Client: A methionine sits on a helix of my target, a carrier domain-containing protein from Caudoviricetes, with acidic residues nearby. How does my nanobody meet it?

The target sequence is: MLHINVVTSAVIQCLHALPTPRLNVNVAPFMAQPDTLVLDMGLDSLDWVEFAMALEDYEGIDCEVPDKLVSELVKQAEAQYLTVQQFCELLAARL

The starting nanobody is: EVQLVESGGGLVQAGGSLRLSCAASGFTVSRYVNYWYRQAPGKEREWVAAISTGGTTYYADSVKGRFTISRDNSKNTVYLQMNSLKPEDTAVYYCNVRNLRPFEPSEDYWGQGTQVTVSS

Folding the sequences together gives this model.
């Protein structure tokens, strides 16, 4: 089981590594913060695919990320209005 | 130096199959995420498929179940198997590689494309 702070760091770094971040109506910089709603980041399905692939390559994540896990958790996070921190908690419970 | 060369495009009737190849030189394809994109006349370039460094595959909804991305590391080549082709698949197909690792320099390489034409 991975520690939440390892997963949180991995998530934040992988989000920042996305090659084409989308601007949204949130005036804050396009940087993931713990209290940002996942829905508000405005990422499309390819962005989330790239995030999943970046997470797979992340050195601190030394385990296999199950197929479709990221997309499943993103849909949950959007439907339940979860923050990035809450998304990280869900992901850590499943890795 | 660094080069991506697509091949395997051509004219095919609807319902047919083609296999595209993307041969890489100057770098190792398995160290990168590999993509196929396509661009139809008058449309923006759109993502088709990806294969991660670890071999996990992803597809756009419009091609799921019909297209398969794969990689042969011994030949340093990425493939796109296209089955059940439709006229809507007519486009120039491009291979692309990217480094998505946060602590490494961004790298983004494209091939020149190969034409696929699907007739009714």
């Amino acid at each position: 089981m991975l520690h939440i702070n390892v997963v949180t760091s991995a998530v934040i770094q992988c989000l920042h590594a996305l090659p084409t971040p989308r601007l949204n109506v949130n005036v804050a910089p396009f940087m993931a913060q713990p209290d940002t709603l996942v829905l508000d980041m405005g990422l499309d399905s390819l962005d989330w695919v790239e995030f999943a692939m970046a997470l797979e390559d992340y050195e601190g994540i030394d385990c296999e990320v199950p197929d479709k896990l990221v997309s499943e958790l993103v849909k949950q996070a959007e439907a339940q209005y979860l923050t990035v921190q809450q998304f990280c908690e869900l992901l850590a419970a499943r890795l | 130096e660094v080069q991506l060369v697509e091949s395997g495009g051509g004219l095919v009737q609807a319902g047919g199959s083609l296999r595209l190849s993307c041969a890489a030189s100057g770098f190792t394809v398995s160290r990168y995420v590999n993509y196929w994109y396509r661009q139809a006349p008058g449309k923006e370039r759109e993502w088709v498929a990806a294969i991660s460094t670890g071999g996990t595959t992803y597809y756009a909804d419009s091609v799921k179940g019909r297209f398969t991305i794969s990689r042969d590391n011994s030949k340093n080549t990425v493939y796109l198997q296209m089955n059940s082709l439709k006229p809507e698949d007519t486009a120039v197909y491009y291979c692309n590689v990217r480094n998505l690792r946060p602590f490494e320099p961004s790298e983004d390489y494209w091939g020149q494309g190969t034409q696929v034409t699907v007739s009714s």

Consultant: Numbering each chain sequentially, that is the target's Met53. The binder's Val33, Tyr35, Ala50, Ser52, Tyr58 and Leu100 surround it, while polar side chains engage the target's Glu50, Glu56 and Asp57. All structures and binding effects here are computed, not measured.

Client: What does P102V do in CDR3?

Consultant: Predicted binding is improved. Valine keeps proline's contacts with the target's Gln13, Cys14 and Tyr58 but loses Ala17. That doesn't explain the gain, though removing proline's ring may relax the loop. This becomes the best design so far.

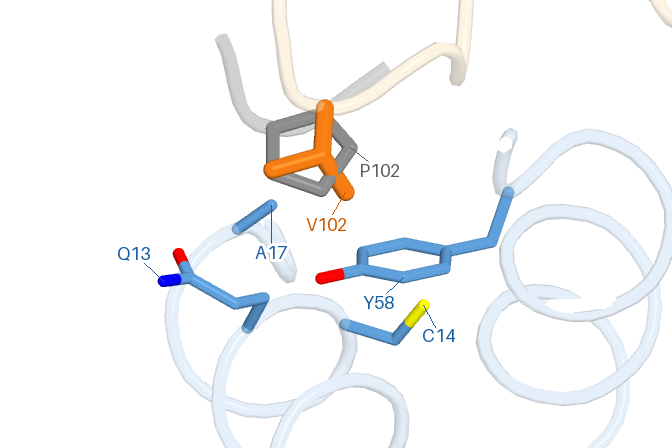
P102V beside target Gln13, Cys14, Ala17 and Tyr58, with the old side chain gray, the new one orange and target residues blue. In every panel, a dashed line is a polar contact in that particular model; the text counts only contacts that most of the models share.

Client: And Y58F, in the binder's CDR2?

Consultant: It is predicted to bind far worse. The ring still lies against the target's Val49 and Met53, but the binder's Tyr35 and Ala50 lose Met53, and its Ser52 loses a hydrogen bond to Glu56. Removing the hydroxyl may unsettle these neighbors, so tyrosine stays.

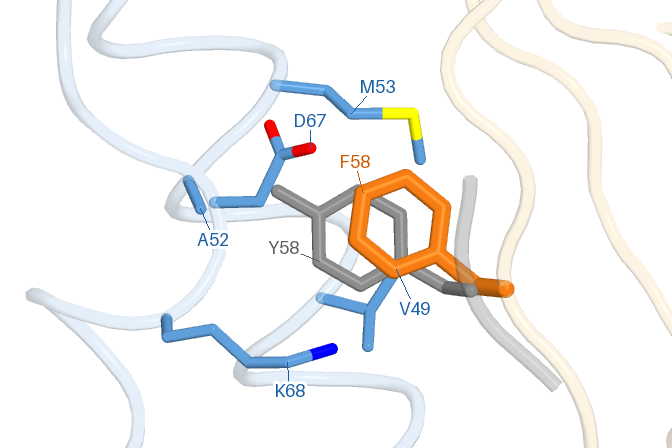
Y58F with target Val49, Ala52, Met53 and Asp67.

Client: What about Y35H, S52K and T56H together?

Consultant: The variant underperforms badly in silico, with no reliable placement on the target. Previously, the binder's Tyr35 hydrogen-bonded to Glu50 and Ser52 to Glu56, both touching Met53, while Thr56 only grazed the target. Lysine may be too long for serine's space, but the mutations aren't separated.

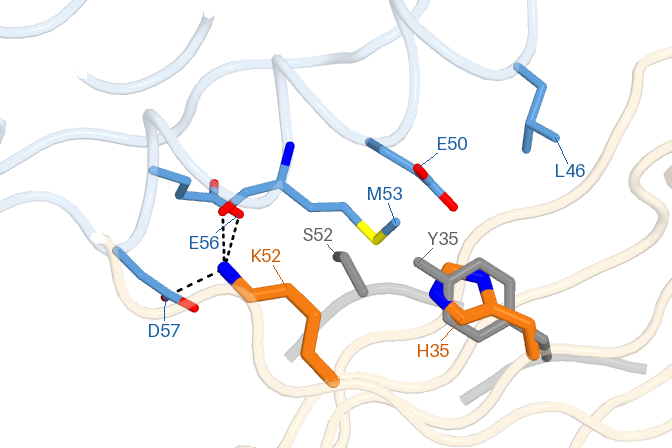
S52K and Y35H near target Glu50, Met53 and Glu56.

Client: Suppose CDR1 gets Y35F alone?

Consultant: Predicted binding is essentially unchanged. Phenylalanine gives up the hydrogen bond to the target's Glu50, still rests against Glu50 and Met53, and adds Leu46. The hydroxyl seems dispensable, but the mutation isn't adopted.

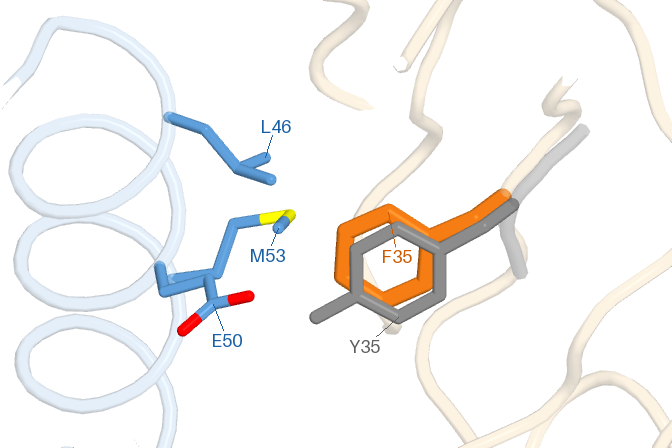
Y35F with target Leu46, Glu50 and Met53.

Client: How does T56N with R101L fare?

Consultant: The pair is expected to hurt. Asparagine improves on threonine's glancing contact, hydrogen-bonding to the target's Glu56 and Val65 backbone, while the binder's Gly54 loses its backbone bond to Glu56. Leucine touches the target's Asp57 as arginine did. Losing a positive charge beside that acid could be costly, but the contacts don't settle it.

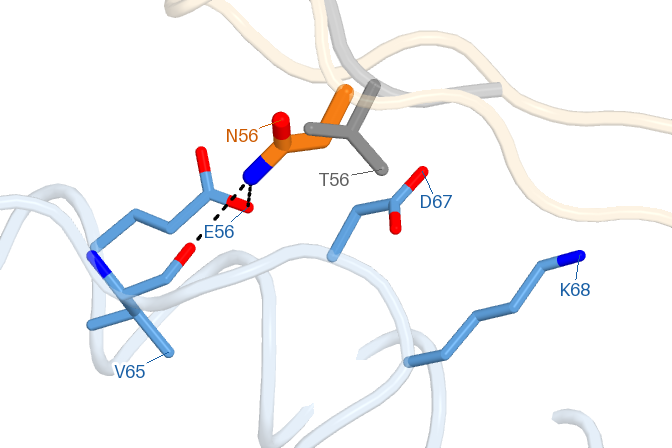
T56N near target Glu56, Val65 and Asp67.

Client: What happens with G54K and L100V?

Consultant: This variant outperforms the best design so far in silico. Glycine offered a backbone hydrogen bond to the target's Glu56; lysine lies along Glu56, Asp62, Cys63 and Glu64, forming a salt bridge with Asp62. The shorter valine keeps Met53 and Ala54 but leaves Glu50. The binder's Thr56 and Tyr58 gain hydrogen bonds to Glu56, while its Tyr35 loses the one to Glu50. A positive charge plausibly suits this acidic loop, though neither mutation is isolated. Both carry forward.

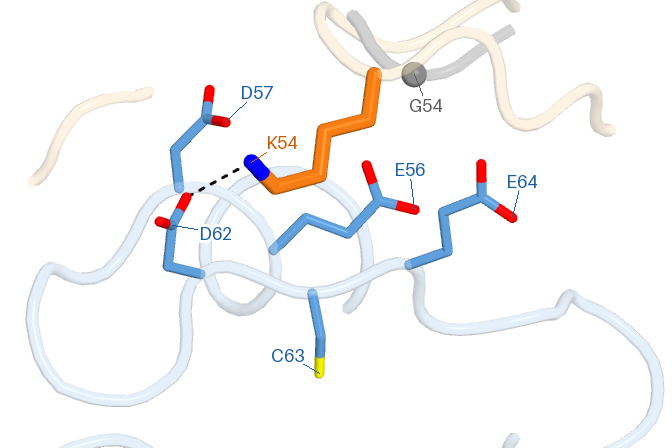
G54K with target Glu56, Asp62, Cys63 and Glu64.

Client: On that design, what about Y35H, I51D and Y58N?

Consultant: Predicted binding is sharply reduced, and no dependable pose emerges. The binder's Tyr35 and Tyr58 both covered the target's Met53, which Ile51 merely brushed. Smaller polar residues may leave it poorly covered, and aspartate could disturb the nanobody's core.

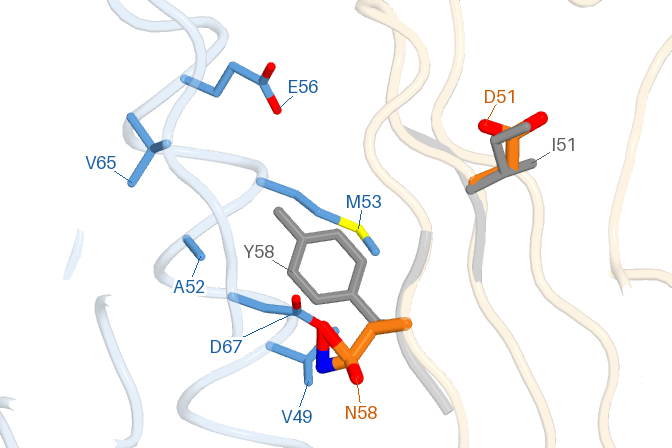
Y58N and I51D near target Val49, Ala52, Met53 and Glu56.

Client: And T53K, K54H and T56Y?

Consultant: They are expected to hurt greatly, leaving the binding geometry uncertain. The binder's Thr53 hydrogen-bonded to Asp57, Lys54 paired with Asp62, and Thr56 bonded to Glu56. Histidine is mostly uncharged, and bulkier replacements for the threonines may not fit against these acids.

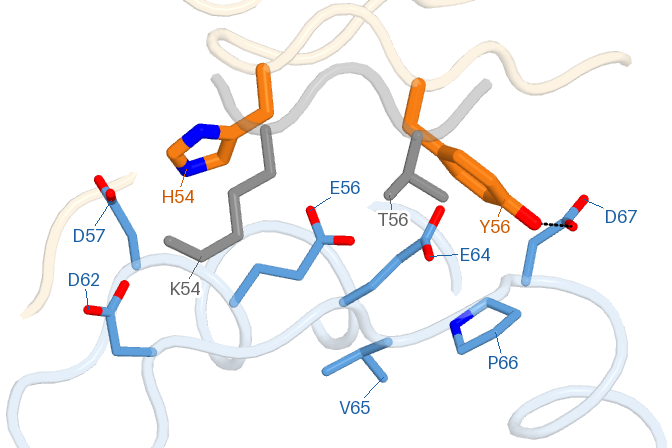
K54H and T56Y near target Glu56, Asp57, Asp62 and Glu64.

Client: How about A50K with F103Y?

Consultant: The variant is predicted to bind much worse and has no convincing pose. The binder's Ala50 sat against the target's Met53, and Phe103 against its Gln13 and Tyr58. Forcing a long, charged lysine against methionine is the likelier problem, though that is an inference.

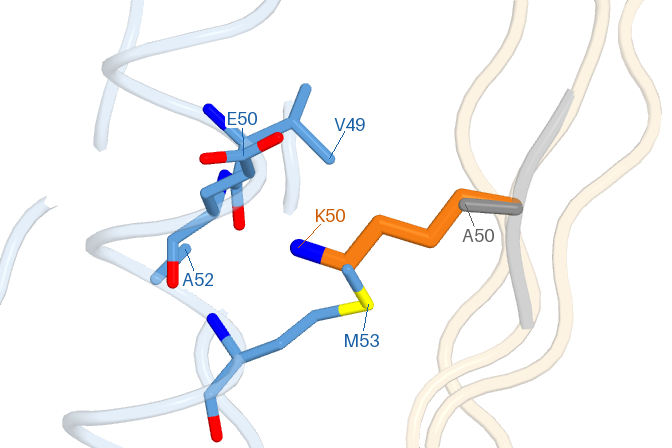
A50K, laid onto the earlier design's pose, with target Val49, Glu50, Ala52 and Met53.

Client: What do Y35T and Y58W give?

Consultant: A large predicted loss, with no trustworthy complex. Threonine removes a ring from the target's Glu50 and Met53, while tryptophan enlarges the ring over Val49, Ala52 and Met53. Either a gap or crowding could be responsible.

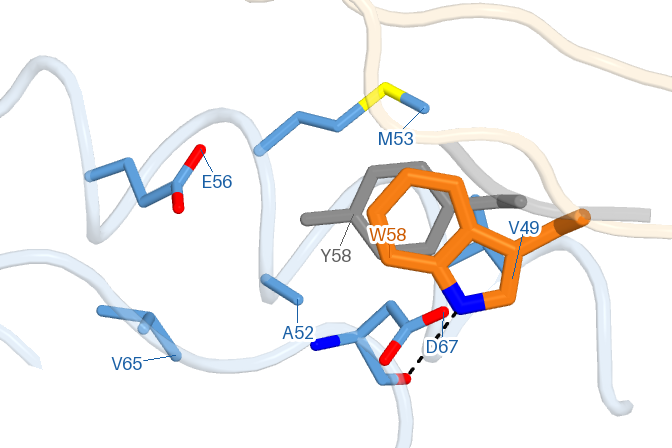
Y58W with target Val49, Ala52, Met53 and Glu56.

Client: And Y35V, Y58I and V100L?

Consultant: Predicted binding is greatly reduced. The nanobody shifts, and all the mutated positions lose the target's Met53: Val35 now touches Leu46, Ile58 meets Leu46 and Val49, and Leu100 meets Pro19 and Glu50. The binder's Ala50 loses Met53 too. Hydrophobicity alone apparently cannot replace the rings' shape.

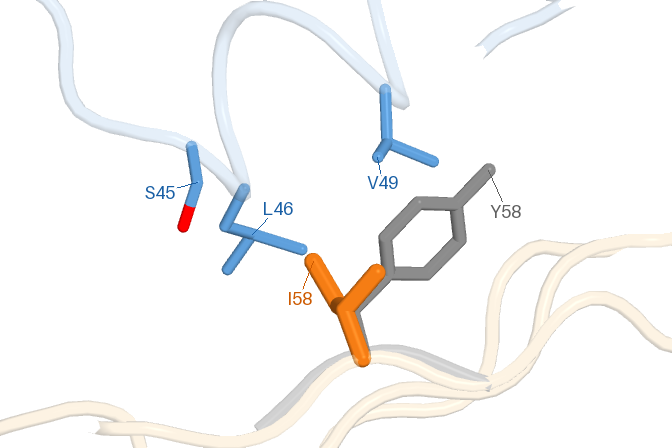
Y58I near target Ser45, Leu46 and Val49, with the old binder laid onto the new pose.

Client: What does Y58N do by itself?

Consultant: It underperforms severely in silico, without a reliable pose. The binder's tyrosine spanned the target's Val49, Ala52, Met53 and Asp67, hydrogen-bonding to Glu56 and the Val65 backbone. Asparagine can hydrogen-bond but probably lacks the reach and nonpolar surface.

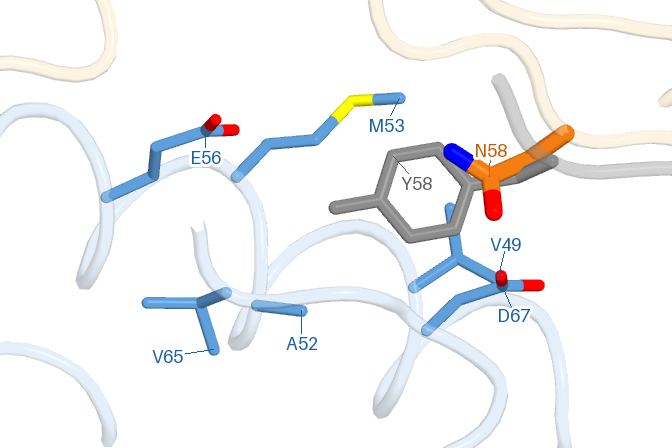
Y58N with target Val49, Ala52, Met53, Glu56, Val65 and Asp67.

Client: What if Y35G accompanies Y58R?

Consultant: That is expected to hurt badly, and the placement becomes uncertain. Both tyrosine rings leave the target's Met53. Glycine offers no side chain, and arginine, despite nearby acids, may suit the nonpolar Val49 and Ala52 poorly.

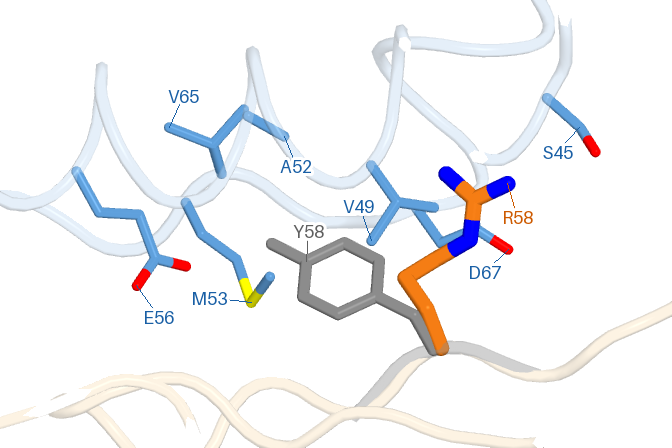
Y58R, laid onto the earlier design's pose, near target Val49, Ala52, Met53 and Asp67.

Client: How about K54T and R98H?

Consultant: Predicted binding falls steeply, with no credible pose. The binder's Lys54 and Arg98 formed salt bridges with the target's Asp62 and Glu50, respectively. The replacements are shorter and largely neutral, so lost charge pairing is a reasonable guess.

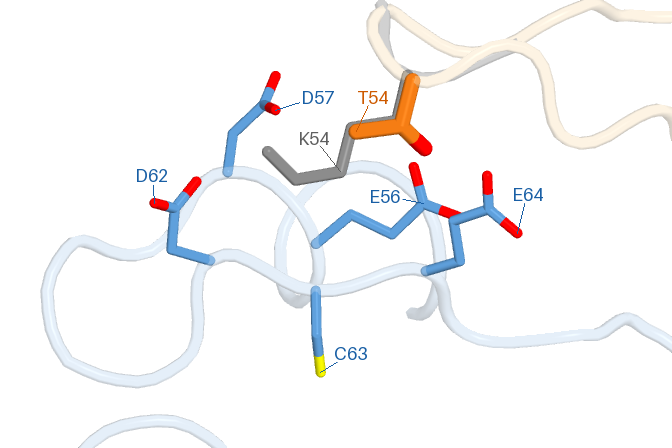
K54T, laid onto the earlier design's pose, near target Glu56, Asp62 and Glu64.

Client: And K54Y, T56K and F103Y?

Consultant: This variant is predicted to bind far worse, and its position is unresolved. It replaces the lysine paired with the target's Asp62 and the threonine bonded to Glu56, and adds a hydroxyl near Gln13. A lysine at binder position 56 doesn't appear to compensate.

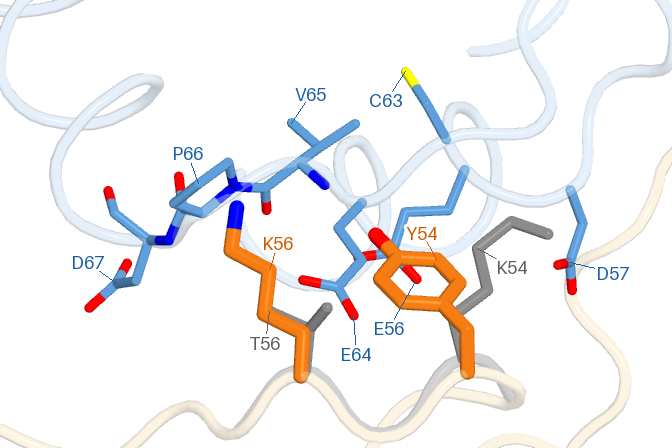
K54Y and T56K, laid onto the earlier design's pose, near target Glu56, Glu64 and Asp67.

Client: What about Y58I alone?

Consultant: Predicted binding is heavily reduced, with no dependable pose. Isoleucine is nonpolar, but its branched shape probably cannot cover the target's Val49, Ala52 and Met53 like a flat ring, nor can it supply tyrosine's hydrogen bonds.

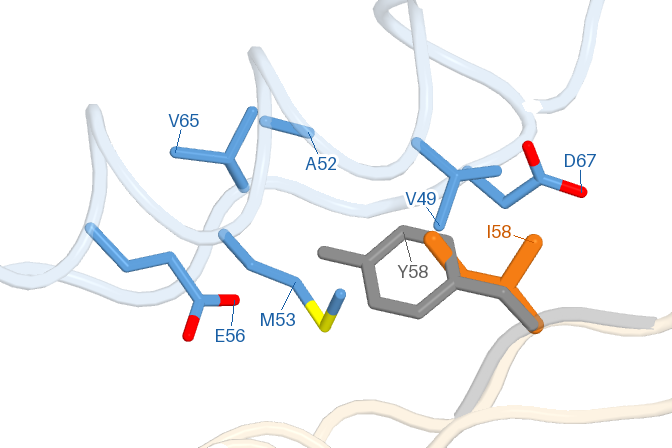
Y58I, laid onto the earlier design's pose, with target Val49, Ala52 and Met53.

Client: What happens with V29F, Y58F and F103G?

Consultant: The combination outperforms the best design so far in silico and is kept. The binder's Phe58 retains the target's Val49, Ala52, Met53 and Asp67, without tyrosine's hydrogen bonds. Position 29 makes no steady contact before or after, and Gly103 gives up the target's Gln13 and Tyr58. The binder's Tyr35 gains Leu46, Val100 gains Glu50, and Val102 loses Ala17. The contacts don't clearly explain the improvement. Y58F alone was strongly unfavorable earlier, so its effect may depend on the surrounding mutations.

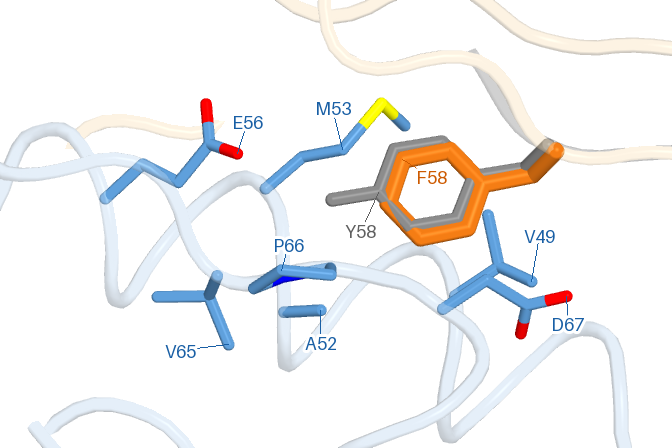
Y58F with target Val49, Ala52, Met53, Glu56 and Asp67.

Client: Which design is best overall?

Consultant: That one, carrying V29F, G54K, Y58F, L100V, P102V and F103G. It is predicted to bind far better than the start, with a confidently modelled interface.

Its sequence is: EVQLVESGGGLVQAGGSLRLSCAASGFTFSRYVNYWYRQAPGKEREWVAAISTKGTTFYADSVKGRFTISRDNSKNTVYLQMNSLKPEDTAVYYCNVRNVRVGEPSEDYWGQGTQVTVSS

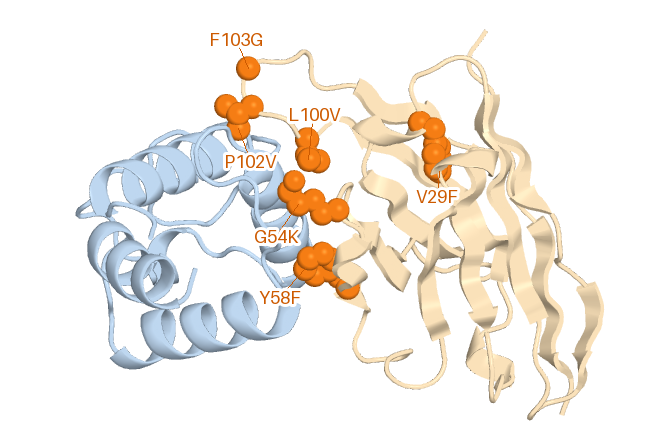
The final complex, with the target pale blue, the binder pale orange and side chains that differ from the start as orange spheres.

Client: So what does this target want?

Consultant: The predictions favor a nonpolar enclosure for its Met53: aromatic rings at binder positions 35 and 58, with compact residues at 33, 50, 52 and 100. Tyrosine or phenylalanine serves at 35, while the choice between them at 58 seems to depend on context.

For the acidic rim, they favor the binder's Lys54 toward Asp57 and Asp62, Arg98 toward Glu50, and Arg101 near Asp57, with Ser52, Thr53 and Thr56 as small hydrogen-bonding partners. Valine is preferred to proline at 102.

They argue against asparagine or isoleucine at 58 and, less certainly because those mutations came in combinations, against shrinking 35, putting lysine at 50 or 52, or removing the positive charges facing the target's acids.